Interface substitutions in a minibinder against an OmpR/PhoB-type domain

The surface covered by the binder was a nonpolar patch of valine and leucine side chains on the strands and loops of the target, bordered by two basic residues and by a polar edge of threonine, glutamate and glutamine. The target was an OmpR/PhoB-type domain-containing protein from Lachnospiraceae, and the binder was a 68-residue helical miniprotein. Every statement about binding here, like every structure, came from computation rather than measurement.

Target sequence: MLSVLSDEIGFEPVQSVTSPILSFPGLEIKLYQRRVLRDGEDISLTRLEYGTLAYLASSPGRVFTQEQIFEAVWDMNSDSCHSSVVNVICNLRKKIELDSKNPAYIKTLLGVGYKFGMERSGG

Starting binder sequence: SAFAERFRHEYEGRTYTFAEMVAAMEEVRGKLSGKDAAEYQEVLDYFRRTEDAENARSLFRAMMRVLQ

Co-folded model of the target and the binder:
């Protein structure tokens, strides 16, 4: 149900232009709740999987190296001995892609890095 | 672009202009074939459009090490 309160008052809009939800075909990321929905169903992601997805999906089309993903998502105090970026991407794809061998969301660019390969819905 | 004209990067003891970075990566690309070359070219095309210095430095390091 959509709220229509404050639609007449000259203040900032009730819904900020900066949405806390990233929407793509078949995938929805609720940033405040740290929840991911695949075709409307909640998907359970580890902290590193969620962080990686949110980081990439926040800048669709932008190419990020493994080093950049590691620096943005891994926390040296709590993640120092955990899975590599490559392994986290692999596991993430198994959970969100229709076919992890032919990914639609998280694209690999050989030897360099990754990008989120879809544009936002309703844009 | 103004970014491309001003950007400089120190890599392995040498200072590169943006044009020199592109040229170096084109040389690496020339040693690749098939799908590898196509994917490398896609990143190179993205690199030409970036205006983010940290992204450019990170991409250049990764791109120059592809054959290593």
């Amino acid at each position: 149900m959509l709220s229509v309160l404050s639609d007449e008052i000259g203040f900032e809009p009730v819904q900020s232009v900066t949405s806390p939800i990233l929407s793509f075909p078949g995938l929805e990321i609720k940033l405040y709740q740290r929840r991911v929905l695949r075709d409307g169903e909640d998907i359970s992601l580890t902290r590193l999987e969620y962080g990686t997805l949110a980081y990439l999906a926040s800048s669709p089309g932008r190419v990020f190296t493994q080093e950049q993903i590691f620096e943005a998502v891994w926390d040296m105090n709590s993640d120092s001995c955990h899975s590599s970026v490559v392994n986290v991407i692999c596991n993430l794809r198994k959970k969100i892609e229709l076919d992890s061998k032919n990914p639609a969301y998280i694209k690999t660019l050989l030897g360099v890095g990754y990008k989120f390969g879809m544009e936002r819905s309703g844009g | 672009s103004a970014f491309a004209e001003r950007f400089r990067h120190e890599y392995e003891g040498r200072t590169y202009t943006f044009a020199e970075m592109v040229a170096a990566m084109e040389e690496v690309r020339g040693k690749l074939s098939g799908k590898d070359a196509a994917e490398y070219q896609e990143v190179l095309d993205y690199f030409r459009r970036t205006e983010d210095a940290e992204n450019a430095r990170s991409l250049f390091r990764a791109m120059m090490r592809v054959l290593q």

The starting binder met this surface mainly through helices 3 and 4. From helix 3, D36 and E39 lay against target L110, E42 and V43 against target L109, and Y46 against target R62 and V63. Binder D52, in the following loop, formed a salt bridge with target R62. From helix 4, N55, S58 and R61 engaged the polar edge of target T65, E67 and Q68, while binder L59, A62 and M63 together covered target V63, T65 and V112. Each design was compared with its parent, the best design up to that point, beginning with this sequence.

The A62L design was predicted to bind far more weakly than the parent and was discarded. Binder A62, in helix 4, had rested its methyl group on target V112, whereas the leucine variant could not be placed reliably on the target. Alanine lets a helix approach a surface closely, so three extra carbons may have held the partners apart.

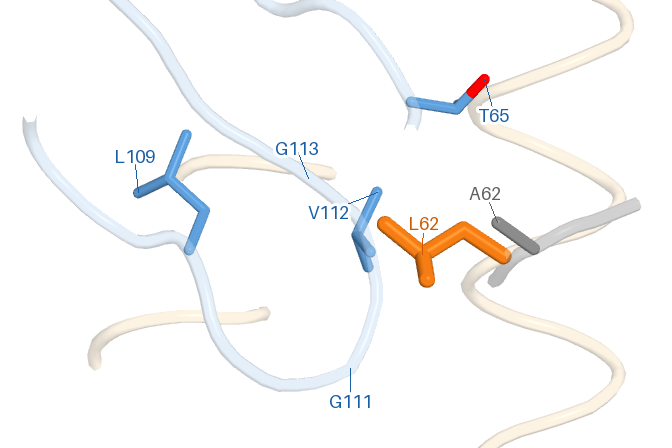
Binder A62L laid onto the parent's pose near target T65, L109 and V112, with the old side chain in gray, the new one in orange and target residues in blue. Throughout, dashed lines are the polar contacts of just the one model drawn; the text counts only contacts that most of the models share.

With V43L, predicted affinity fell, and the parent was retained. The helix 3 valine had contacted target L109 and V112, and leucine kept both while also reaching target V63. Elsewhere, however, binder E39 and E42 lost their packing against target L110 and L109, and binder N55 lost its hydrogen bond to the backbone of target V63. The longer side chain seemed, in this background, to gain its contact at the expense of others.

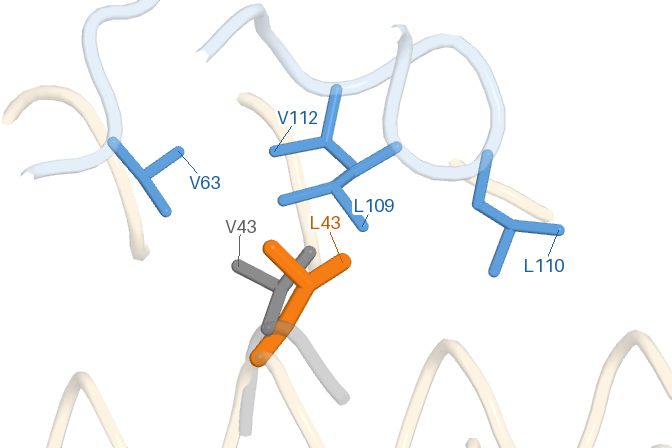
Binder V43L beside target V63, L109, L110 and V112.

The calculation strongly disfavored M63F, which was dropped. Binder M63, in helix 4, had leaned on target V112, and no dependable complex emerged with phenylalanine. Both residues are hydrophobic, but a rigid ring may have been unable to follow a contour that flexible methionine could.

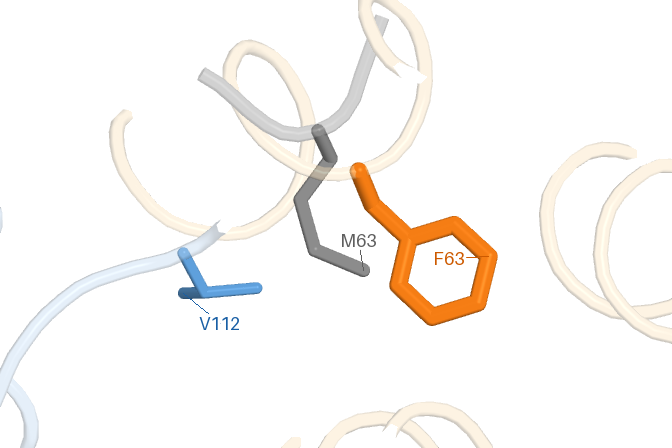
Binder M63F next to target V112.

R61K ranked lower and was not kept. The helix 4 arginine had formed a salt bridge with target E67, and with lysine the binder's placement became uncertain. Because the positive charge was preserved, the result suggested that arginine's reach, or its ability to donate several hydrogen bonds, mattered as well.

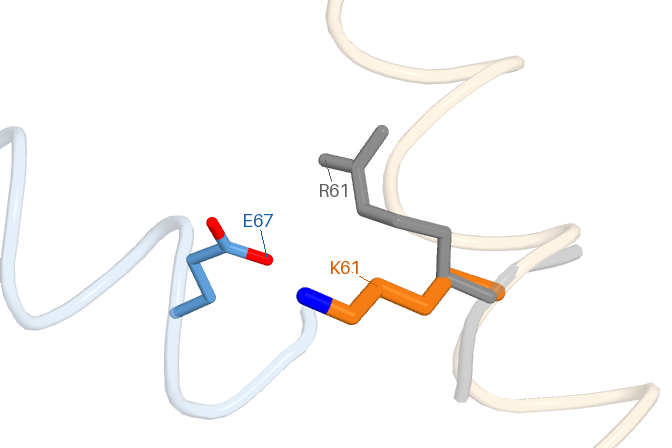
Binder R61K opposite target E67.

S58P was predicted to diminish binding, leaving the parent in place. Binder S58, in helix 4, had hydrogen-bonded to target T65 and E67 while touching Q68. The variant gave no trustworthy arrangement to inspect, but proline lacks a hydroxyl and can interrupt helical hydrogen bonding, and either property could have contributed.

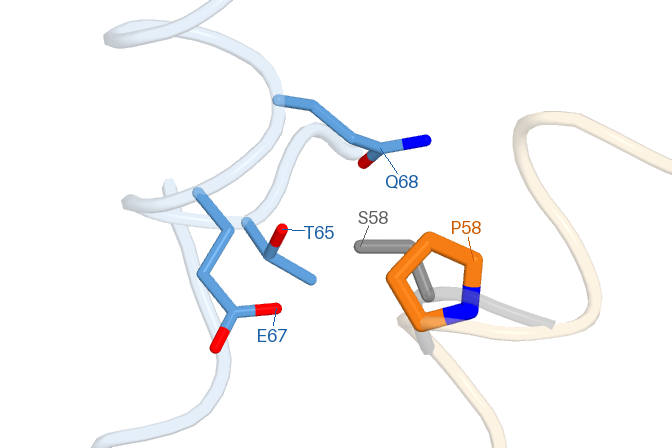
Binder S58P facing target T65, E67 and Q68.

Predicted affinity fell sharply with E42D, and the swap was rejected. Binder E42, in helix 3, had served two roles, lying along target L109 and forming a salt bridge with target K115. The aspartate design had no well-defined binding mode. With the same charge on a chain one methylene shorter, it probably could not satisfy both partners.

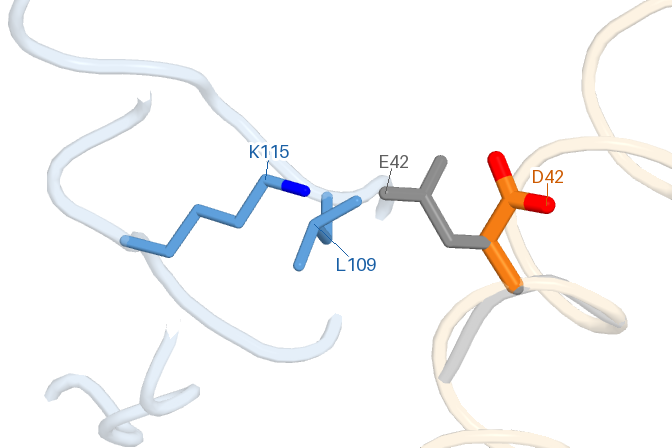
Binder E42D laid onto the parent's pose, with target L109 and K115.

The design combining E42L and V66A ranked far lower, and neither swap was retained. Leucine could not reproduce the salt bridge from binder E42 to target K115, and alanine shortened binder V66, a loop residue that had only grazed target L110, G111 and V112. The modelled complex was unreliable. Loss of the charge pair was a plausible cause, but the two effects were not separated.

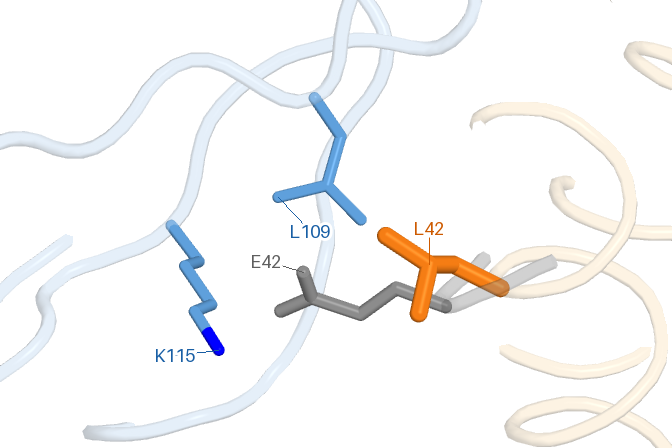
Binder E42L near target L109 and K115.

E39D was predicted to bind more weakly and was set aside. In helix 3, binder E39 had both rested against target L110 and hydrogen-bonded to its backbone. The variant's position on the target was left in doubt. A backbone group has little freedom to move toward a shorter side chain, which may explain the preference for glutamate.

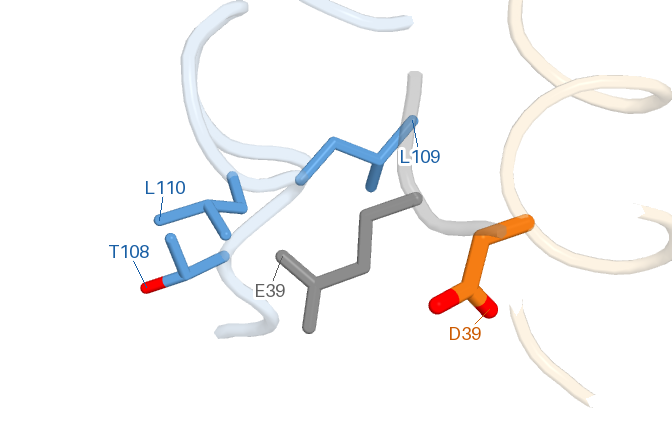
Binder E39D alongside target T108, L109 and L110.

E42W was heavily disfavored by the calculation, so the parent stood. In place of the glutamate that had spanned target L109 and K115, it offered a bulky, uncharged ring, and no convincing complex was obtained. Added nonpolar surface apparently did not make up for a slender side chain ending in a negative charge.

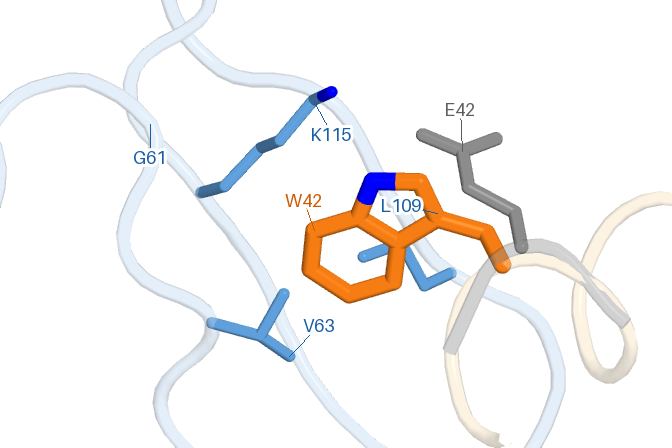
Binder E42W laid onto the parent's pose among target G61, V63, L109 and K115.

Together, R61L and V66L lowered predicted affinity and were not carried forward. Binder L66 settled against target L110, which valine had only brushed, but binder L61 made no lasting contact to replace the salt bridge with target E67. Binder S58 also lost its hydrogen bond to that glutamate, and binder E42 its packing against target L109. These losses appeared to outweigh the new nonpolar contact, although neither swap was tested alone.

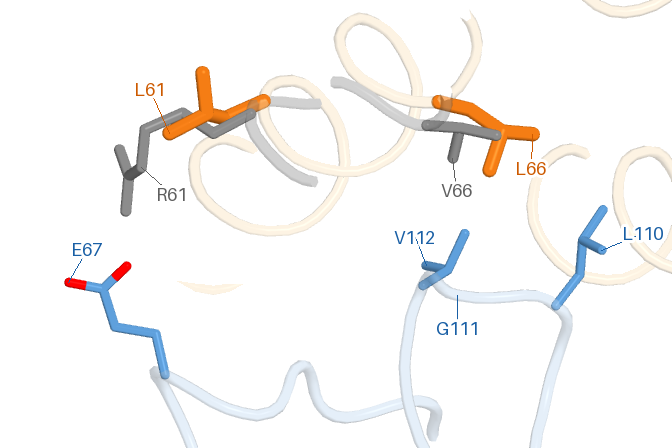
Binder R61L and V66L with target E67, L110, G111 and V112.

The S58T design ranked below the parent and was dropped. Threonine retained a hydroxyl like the one through which binder S58 had bonded to target T65 and E67, yet the binder could not be positioned with confidence. Its additional methyl group may have crowded the site or turned the hydroxyl away.

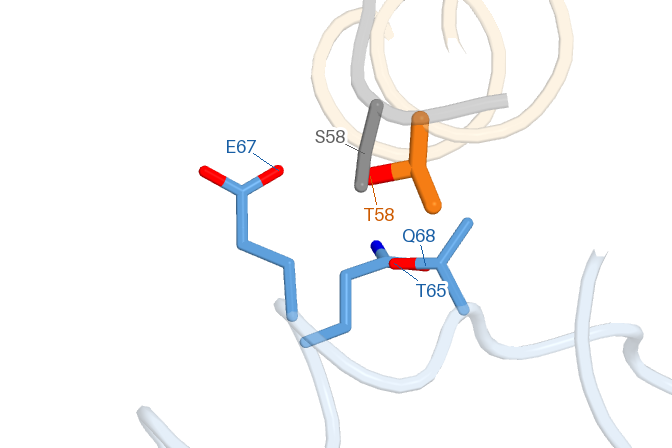
Binder S58T laid onto the parent's pose by target T65, E67 and Q68.

E42K with R61L was predicted to diminish binding greatly, and the pair was discarded. The swaps removed the binder's salt bridges to target K115 and E67, and the first put a positive charge where it would face the target lysine. No reliable structure resulted, so repulsion remained an inference and the share of each swap was unknown.

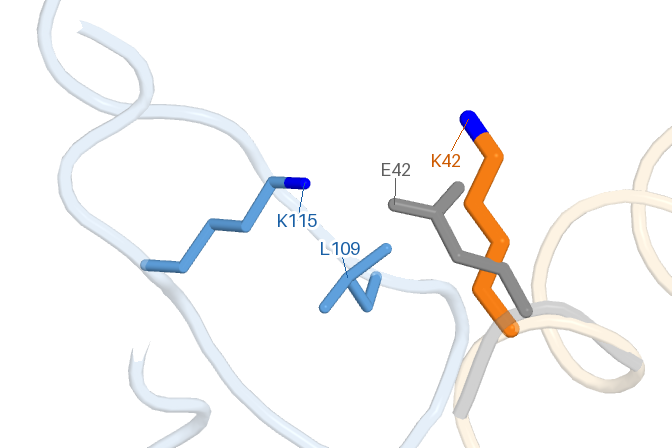
Binder E42K laid onto the parent's pose beside target L109 and K115.

A design carrying N55F and S58R was predicted to bind much more weakly and went no further. Binder N55, in helix 4, had hydrogen-bonded to target Q68 and the backbone of target V63, next to the bonds made by binder S58. The variant found no well-supported placement. Two large side chains probably overfilled a region where small polar ones had fitted, though either could have been chiefly responsible.

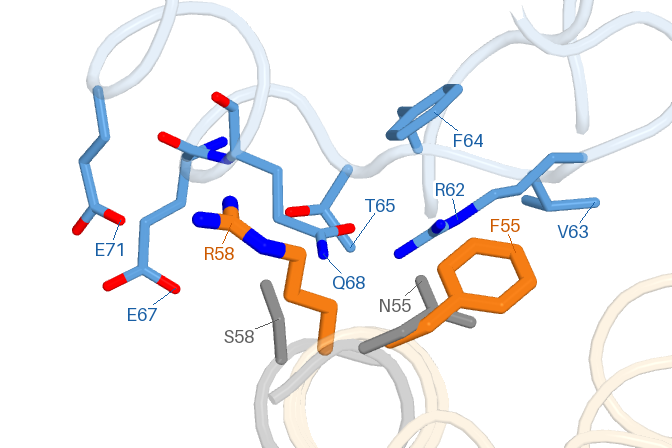
Binder N55F and S58R laid onto the parent's pose near target V63, T65, E67 and Q68.

With M25L and V43L together, predicted affinity rose, and this design became the parent. Binder L43 contacted target L109 and V112, as valine had, while position 25 in helix 2 had no persistent target contact before or after. V43L alone had ranked lower, so M25L made the difference in that background, and the contact losses seen earlier did not recur. Altered packing within the binder may have accommodated L43, but the contacts did not explain the gain, and M25L was not tried by itself.

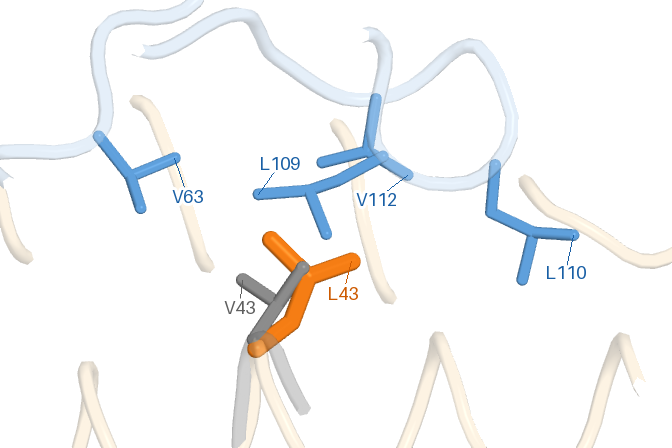
Binder V43L in the design also carrying M25L, with target V63, L109, L110 and V112.

T50V was predicted to boost binding and joined M25L and V43L in the parent. Neither threonine nor valine at this binder loop position made sustained contact with the target, so the interface offered no direct explanation. Exchanging a hydroxyl for a methyl group might have steadied the loop between the two contacting helices.

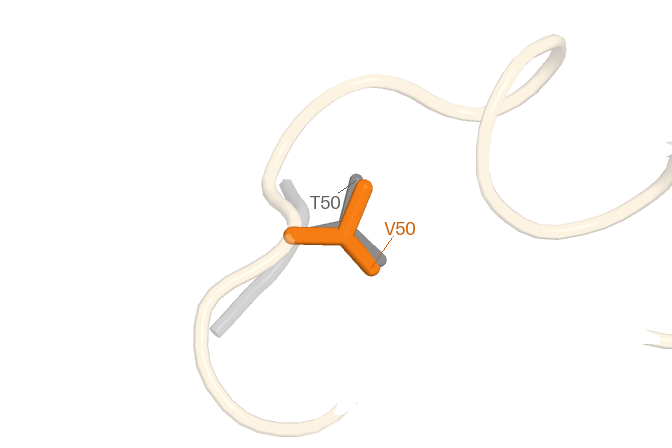
Binder T50V, with no target residue close enough to be drawn.

The calculation disfavored V66Q, and valine was kept. In this parent, binder V66 lay against target L110, and glutamine touched both target L110 and V112. The wider contact may have been offset by the cost of drawing a polar amide out of water and onto nonpolar side chains.

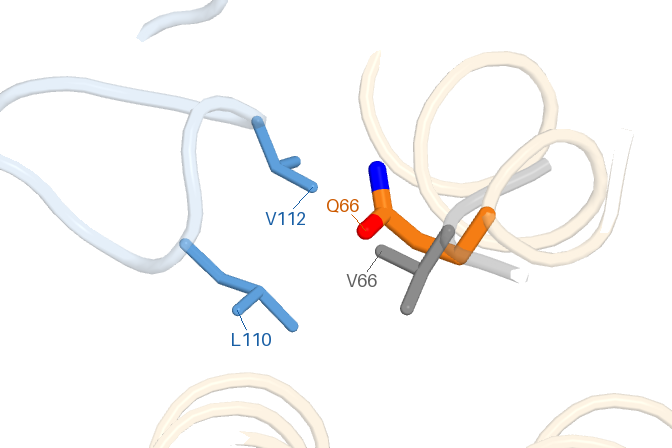
Binder V66Q next to target L110 and V112.

S58Y ranked lower and was not adopted. Tyrosine spread over target T65, E67 and Q68 but made neither of serine's hydrogen bonds, and binder L59 lost contact with target T65. In line with the earlier swaps here, the site seemed to prefer a small, precisely placed hydroxyl.

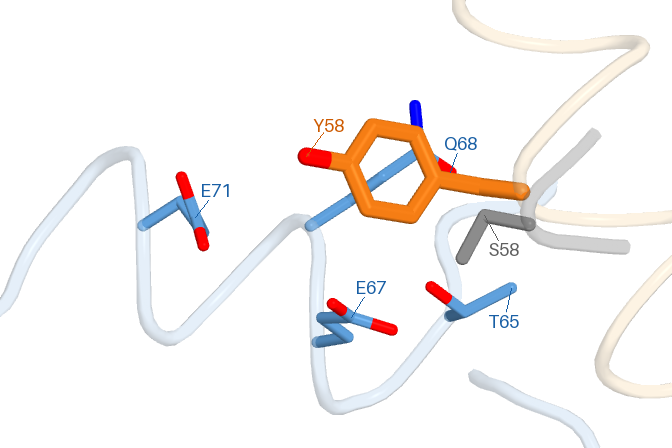
Binder S58Y with target T65, E67, Q68 and E71.

Predicted affinity dropped steeply when E39D was combined with S58E, and both were rejected. Binder D39 lost the backbone hydrogen bond to target L110 and scarcely reached that residue, while binder E58 replaced serine's hydrogen bonds with a negative charge close to target E67. Also lost were the packing of binder E42 against target L109, a hydrogen bond the parent made from Y46 to the backbone of target V63, and the salt bridge from binder D52 to target R62. Shortened reach and charge repulsion may have jointly unsettled the interface.

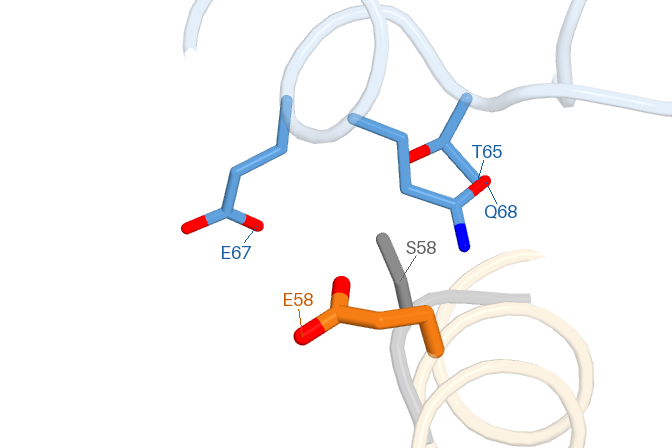
Binder S58E facing target T65, E67 and Q68.

The L32F design was predicted to bind more tightly and replaced the parent. Leucine at this binder loop position had made only glancing contact with target L110, whereas phenylalanine packed against it, and binder V66 gained a contact with target V112. The larger ring probably closed a gap at the rim of the nonpolar patch.

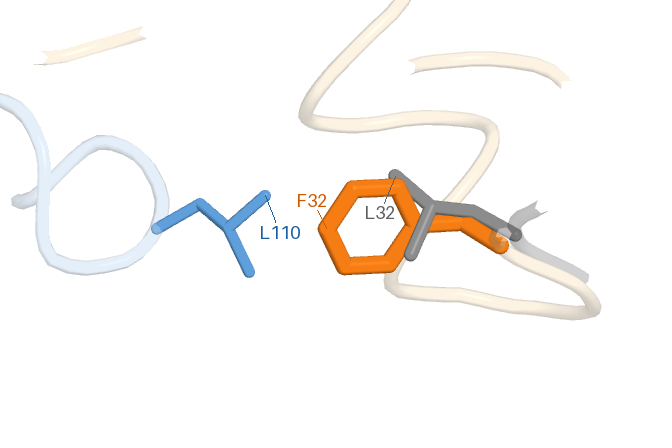
Binder L32F beside target L110.

The best design overall carried M25L, L32F, V43L and T50V. It was predicted to bind far more tightly than the starting binder, and its interface was modelled with confidence.

Final binder sequence: SAFAERFRHEYEGRTYTFAEMVAALEEVRGKFSGKDAAEYQELLDYFRRVEDAENARSLFRAMMRVLQ

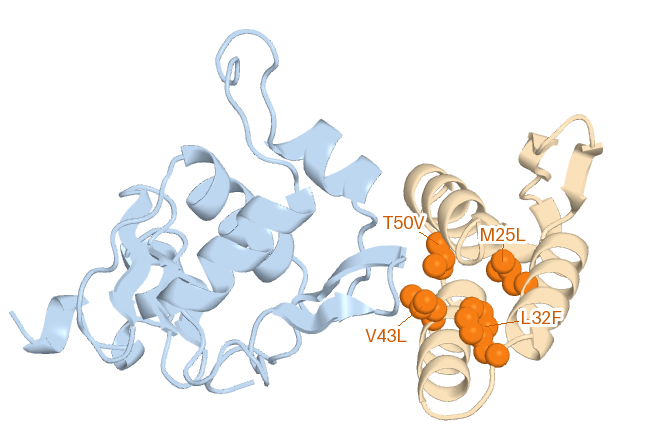
The whole final complex, with the target in pale blue, the binder in pale orange and the side chains that differ from the start as orange spheres.

Taken together, the predictions favored a binder that covered target L109, L110 and V112 with closely fitted nonpolar surface. Binder F32, D36, E39 and Y40 surrounded target L110, binder L43 spanned target L109 and V112, and binder A62, M63 and V66 completed the cover of target V112. Binder Y46 and L59 lay over target V63. An aromatic ring was favored at peripheral position 32, whereas position 62 did better with small alanine and position 63 with flexible methionine. Leucine at 43 was favored only alongside leucine at 25, and valine at 50 helped without a steady target contact.

Around this patch, the predictions favored polar side chains of particular length and charge: glutamate at binder position 39 for the backbone of target L110, glutamate at 42 for target K115, serine at 58 for target T65 and E67, and arginine at 61 for target E67. Binder D52 and N55 supplied further polar links, although neither was varied alone. The changes to avoid, by these calculations, were shortening either glutamate, removing or reversing the paired charges, replacing the serine at 58, adding bulk at 62 or 63, and placing a polar amide at 66.